# Side-chain swaps in a minibinder against a DUF324 protein

The target is a DUF324 domain-containing protein from Caloramator.

Target sequence: MVKKVYEIVIEIKTPFIISSGNIEGEMIDKATVKMNNKPFIPGSTLKGKVRDNLLMILKSKLNEDKAEELVSRLFGSKGYCPSKIYFTDLLPEEEKGTNVRYGVAIDRFRKVSKDKALYSFETADIGIYKGKVEAYIDEEIDLEELIMAFKMIDFIGGSKSRGCGRCKVDIREVKA

Starting minibinder: DEKRRLRRLEKKVKRMSRRRLERELKRLIRQYRRLVENNASEEEKQEVLETIRIYLRAFVDRGSYNAKRFLQEFARVKRQ

All structures and binding effects described here are computed, not measured.

## Trial 1: Q72L

Q72L replaces a glutamine in binder helix 4. The starting design has no reliable placement on the target, so Q72 has no assignable contacts. In this model, the swap appears to leave the binder no better or worse at binding. The variant also lacks a defined pose, and the starting design remains the parent sequence, the best so far and the basis for the next trial.

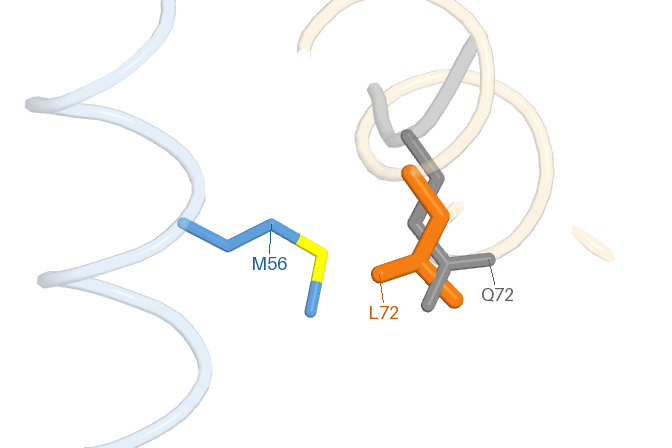
Q72L beside target M56, with the old side chain in gray, the new one in orange and the target in blue. Dashes in these pictures mark polar contacts in a single prediction; the text follows the consensus of the predictions, so the two can differ.

## Trial 2: D61L/K68R/L71M

This trial changes D61 in binder helix 3 and K68 and L71 in helix 4, none with known partners. With these swaps in the binder, predicted affinity rises sharply, and all three enter the parent sequence.

A defined interface appears. Binder L61 rests on target E144, I147 and M148, and its backbone hydrogen-bonds to target K151. Binder R68 hydrogen-bonds to target N53 and lies along M56 and M152, while binder M71 meets target M56, I57 and M152. Covering this methionine-rich surface and removing an acid near target E144 plausibly both help, though the trial does not separate the swaps.

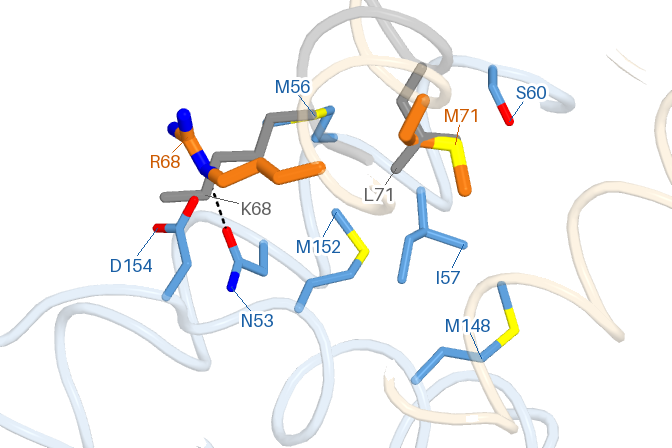
L71M and K68R with target N53, M56, I57 and M152.

## Trial 3: R57E/L61A/R68E

Binder R57 forms salt bridges with target D142, E144 and E145, while binder L61 and R68 cover the target methionines. With R57E/L61A/R68E, affinity is expected to decrease greatly, and the swaps are dropped. The binder loses its defined placement. Likely causes include repulsion between binder E57 and the acidic cluster, and lost packing at the other two positions.

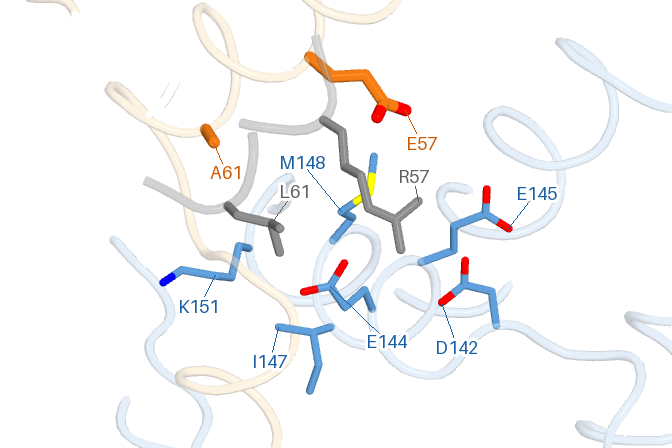
R57E and L61A, laid onto the earlier design's pose, with target D142, E144, E145 and M148.

## Trial 4: R57K

R57K keeps the positive charge of a helix 3 residue that bridges the target's acidic cluster and leans on its E144 and M148. In the model, this swap leaves the binder far worse at binding, so R57 stays.

Lysine retains the packing and the bridges to target D142 and E144 but misses E145. Binder R68 also loses target M152, although binder R53 and L56 gain target K61 and M148, respectively. Charge alone seems insufficient, perhaps because arginine's broad guanidinium group spans the cluster better than a single amine.

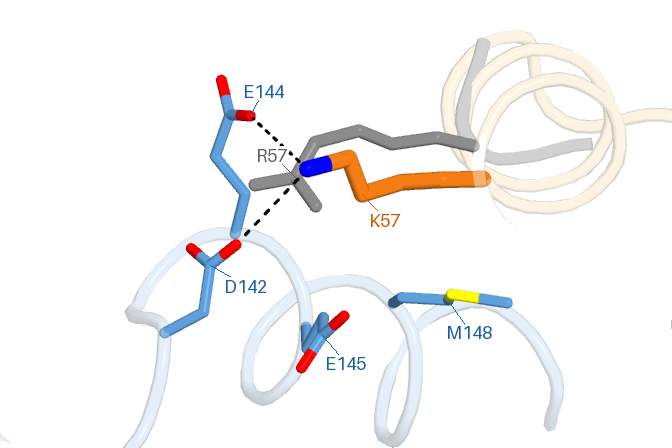
R57K with target D142, E144, E145 and M148.

## Trial 5: A75I

A75I enlarges a helix 4 residue that has no consistent contact with the target. When isoleucine goes in, predicted affinity rises, and the swap is carried forward. Binder I75 sits against target M56 and S60, probably filling space that alanine's methyl group cannot reach.

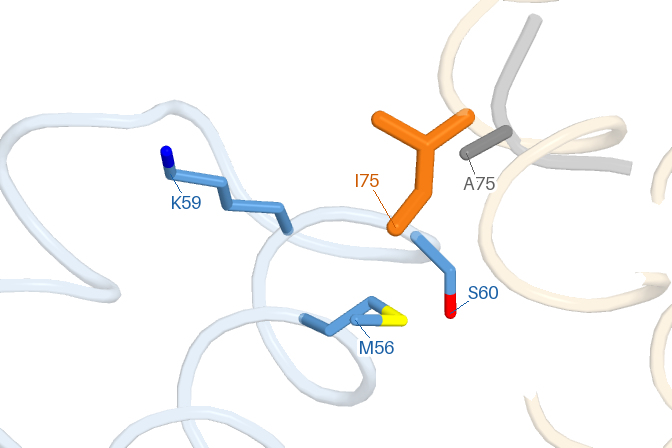
A75I with target M56, K59 and S60.

## Trial 6: R57P/R68Y/Q72L

In the parent sequence, R57 pairs with the target's acids, R68 engages target N53, M56 and M152, and Q72 touches target M56. With R57P/R68Y/Q72L, a large decrease in affinity is predicted, and the parent sequence stands. No reliable pose remains to inspect. Proline cannot form salt bridges and may distort helix 3, while tyrosine may fit poorly where the flexible R68 lay.

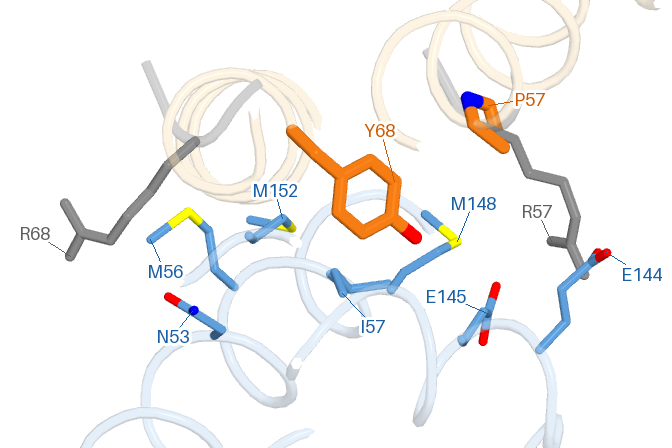
R68Y and R57P with target N53, M56, E144, E145 and M152.

## Trial 7: L61K

L61K puts a charge where the binder's leucine lies against target E144 and M148. The modelled binder appears far worse at binding, and leucine is retained. The lysine forms a salt bridge with target E144, but the packing and the backbone hydrogen bond to target K151 disappear. An ion pair seems a poor substitute for nonpolar fit here.

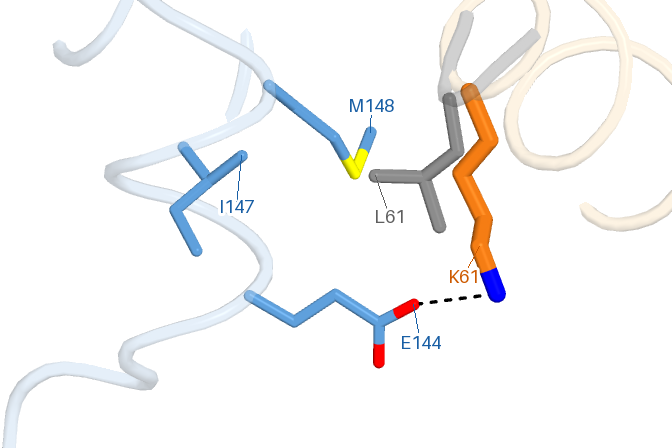
L61K with target E144, I147 and M148.

## Trial 8: R68S

R68S shortens the helix 4 side chain that bonds to target N53 and runs along M56 and M152. With serine in place, predicted affinity falls steeply, and the swap is discarded. Binder S68 only grazes target M152 and D154. It is probably too short either to cover the methionines or to reach target N53.

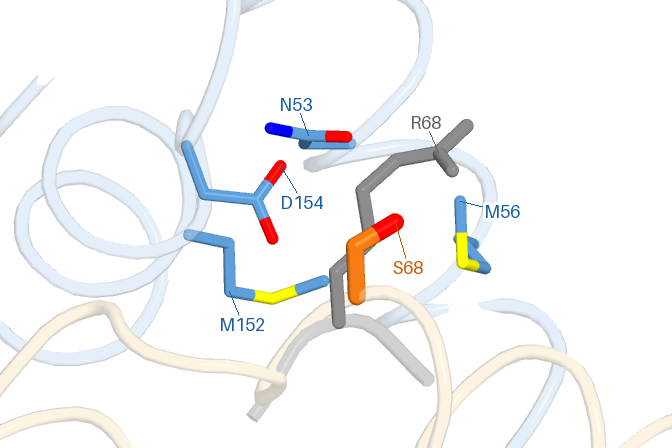
R68S with target N53, M56, M152 and D154.

## Trial 9: R53S/L61I/R79P

Binder R53, in helix 3, bonds to the backbone of target S60 and touches target K61. Binder L61 rests on target E144 and M148, and binder R79, at the end of helix 4, pairs with target E64. Under R53S/L61I/R79P, affinity is expected to decrease greatly, so none is kept.

The variant cannot be placed with confidence, which leaves the cause uncertain. Serine's short reach, isoleucine's different branching and proline's disruption of the helix could each contribute.

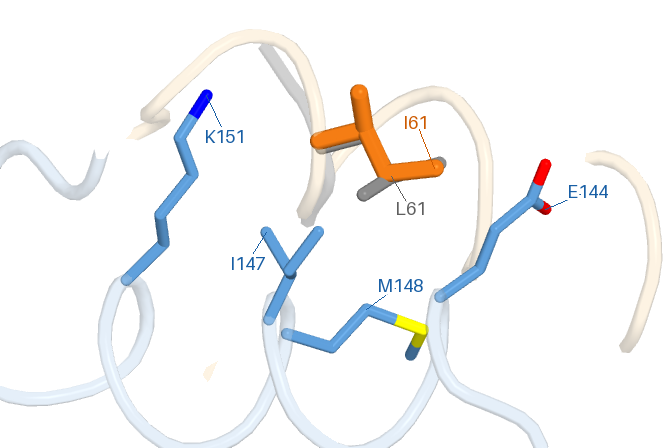
L61I with target E144, I147, M148 and K151.

## Trial 10: R79Y

R79Y removes an arginine that bridges to target E64 but also sits near the like charge of target K59. In this model, the swap appears to improve binding, and it joins the parent sequence.

Binder Y79 lies against target K59 and hydrogen-bonds to the target backbone at K59 and L62. Binder K78 gains bonds to the backbone of target K59 and S60, and binder I75 shifts from target M56 to K59. Relief of repulsion and an aromatic ring along the lysine's hydrocarbon stem may outweigh the lost salt bridge.

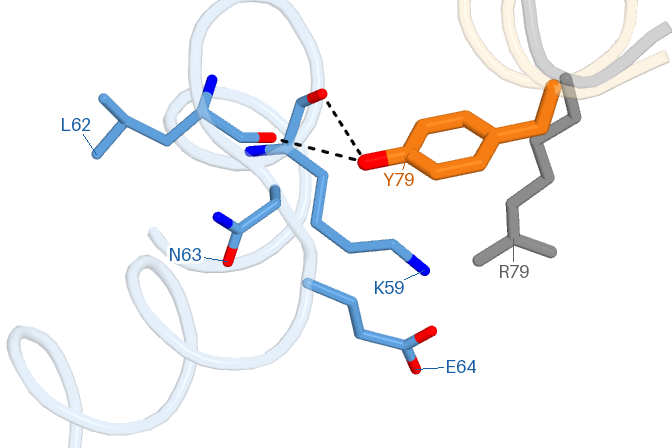
R79Y with target K59, L62, N63 and E64.

## Trial 11: Y65Q

Y65Q alters the binder loop between helices 3 and 4, where tyrosine only brushes target D154. When glutamine is introduced, predicted affinity falls, so Y65 stays.

Binder Q65 makes glancing contact with target K13, D154, R166 and C167, which does little to explain the decline. The cause may be indirect, since binder R68 now approaches the positive target K160 and binder K78 loses its bond to target S60.

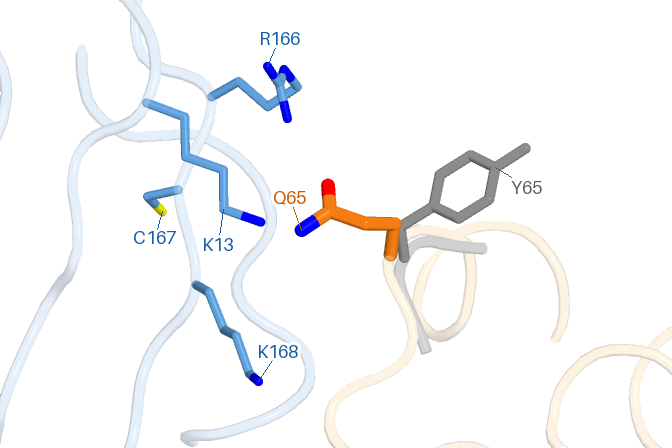
Y65Q with target K13, R166, C167 and K168.

## Trial 12: R57M/L61I/R62I

All three swaps lie in helix 3, where R57 bridges the target's acids, L61 meets target E144 and M148, and R62 skims target K151. With these changes, computed affinity decreases sharply, and the parent sequence is unchanged.

Binder M57 touches target I57 and M148 but forms no salt bridges. Binder I61 keeps only target M148, and I62 has no lasting partner. New bonds from binder R53 to target S60 and E145, and from binder Y79 to the backbone of target E64, apparently cannot compensate. The result fits the need for arginine suggested by R57K.

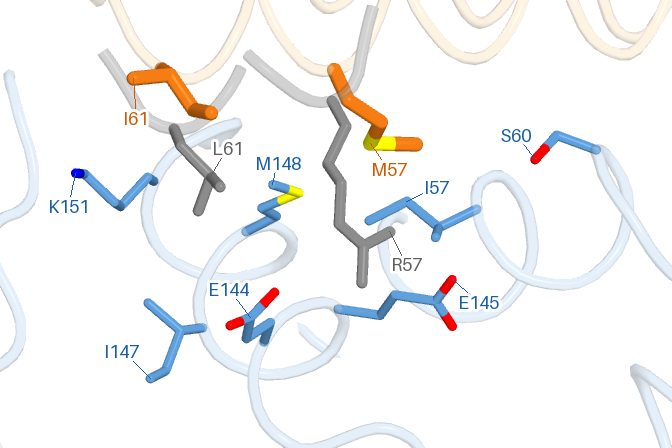
R57M and L61I with target I57, E144, E145, M148 and K151.

## Trial 13: F74L/Y79W

In helix 4, F74 rests on target S60, while Y79 engages target K59 and L62. F74L/Y79W appears to leave the modelled binder better at binding, and both swaps are carried forward.

Binder L74 scarcely reaches target S60. Binder W79 keeps the backbone bond to target K59, loses the one to L62, and covers K59 and N63. Elsewhere, binder V60 gains target K151 and binder I75 regains target M56. The larger ring at 79, the smaller residue at 74, or both may let the helices settle more closely.

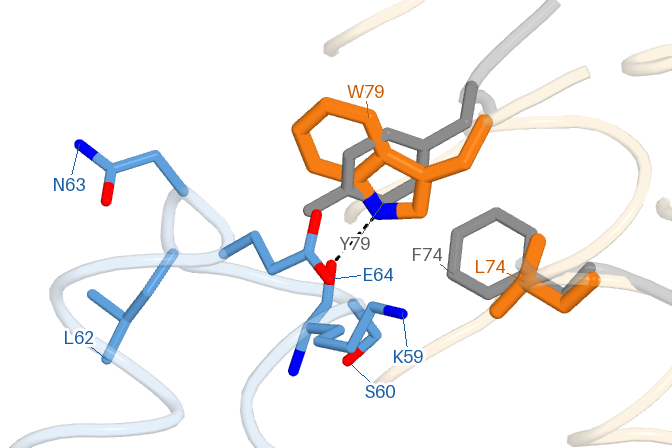
Y79W and F74L with target K59, S60, L62 and N63.

## Trial 14: Q72A

Q72A trims a helix 4 glutamine that leans on target M56. With alanine in the binder, predicted affinity holds, and the parent sequence keeps Q72. Binder A72 has only marginal contact with that methionine, suggesting that the glutamine adds little where binder R68, M71 and I75 already provide cover.

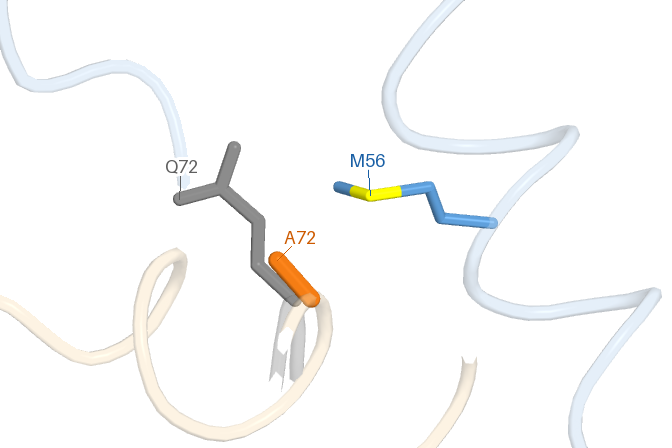
Q72A with target M56.

## Trial 15: Y65Q/N66G/E73A

Binder Y65 now hydrogen-bonds to target K13, whereas its loop neighbor N66 and helix 4 residue E73 have no stable target contacts. With Y65Q/N66G/E73A, affinity is expected to stay about the same, and the swaps are not adopted.

Binder Q65 brushes target D154, C167 and K168, G66 grazes target D154, and A73 remains unengaged. Binder L61 loses its backbone bond to target K151. The contacts do not explain why Y65Q is tolerated here but not alone, and both the parent sequence and the accompanying swaps differ.

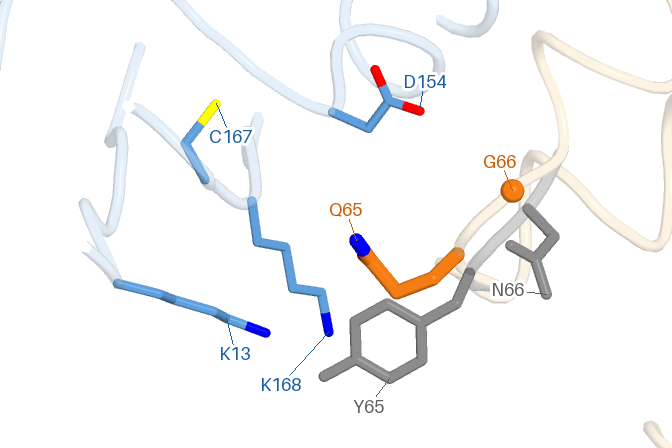
Y65Q and N66G with target K13, D154, C167 and K168.

## Trial 16: R53M/I75L

Binder R53 hydrogen-bonds to target S60, bridges to E145 and lies against target K61 despite their like charges. Binder I75 covers target M56, K59 and S60. In this model, R53M/I75L leaves the binder far worse at binding, and both swaps are dropped.

Binder M53 keeps only packing on target S60, while L75 has the same partners as isoleucine. Binder L61 loses target M148, although binder L56 gains it and Y65 settles against target K13. The lost polar bonds at position 53 are a plausible cause, but leucine's shape at 75 may also matter.

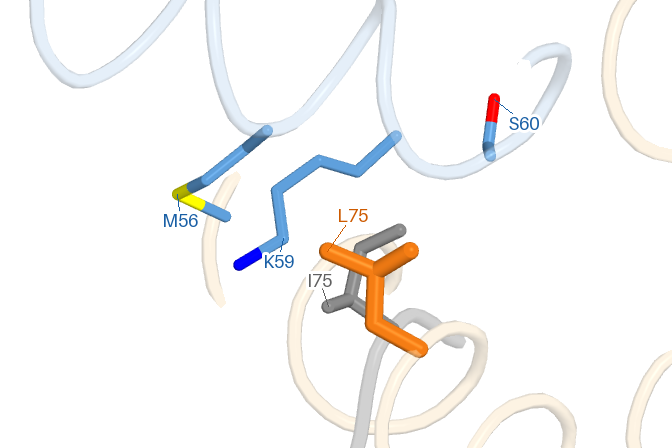
I75L with target M56, K59 and S60.

## D61L/K68R/L71M/F74L/A75I/R79W

The best design overall comes from trial 13. It has a confidently modelled interface and is predicted to bind far better than the starting design.

Final sequence: DEKRRLRRLEKKVKRMSRRRLERELKRLIRQYRRLVENNASEEEKQEVLETIRIYLRAFVLRGSYNARRFMQELIRVKWQ

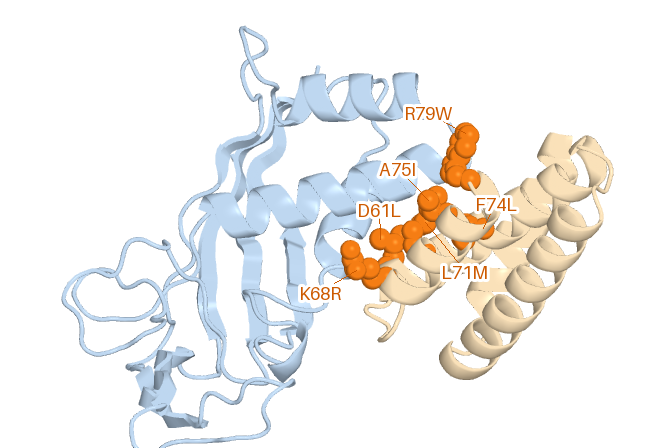
The final complex, with the target in pale blue, the binder in pale orange and side chains that differ from the start as orange spheres.

The predictions favor two binder helices that cover target M56, M148 and M152 and make polar bonds around them. On helix 3, they favor arginine at 57 for target D142, E144 and E145, leucine at 61 for the adjoining nonpolar surface, and probably arginine at 53. On helix 4, they favor arginine's reach at 68, a bulky aliphatic residue such as isoleucine at 75, and an aromatic hydrogen-bond donor at 79 beside target K59. Methionine at 71 suits the nonpolar center, though it is never tested alone.

Binder position 72 tolerates alanine, while tyrosine is the safer choice at 65. The predictions argue most directly against lysine at 57 or 61 and serine at 68. Combined swaps also suggest avoiding an acidic or neutral residue at 57 and proline in either helix.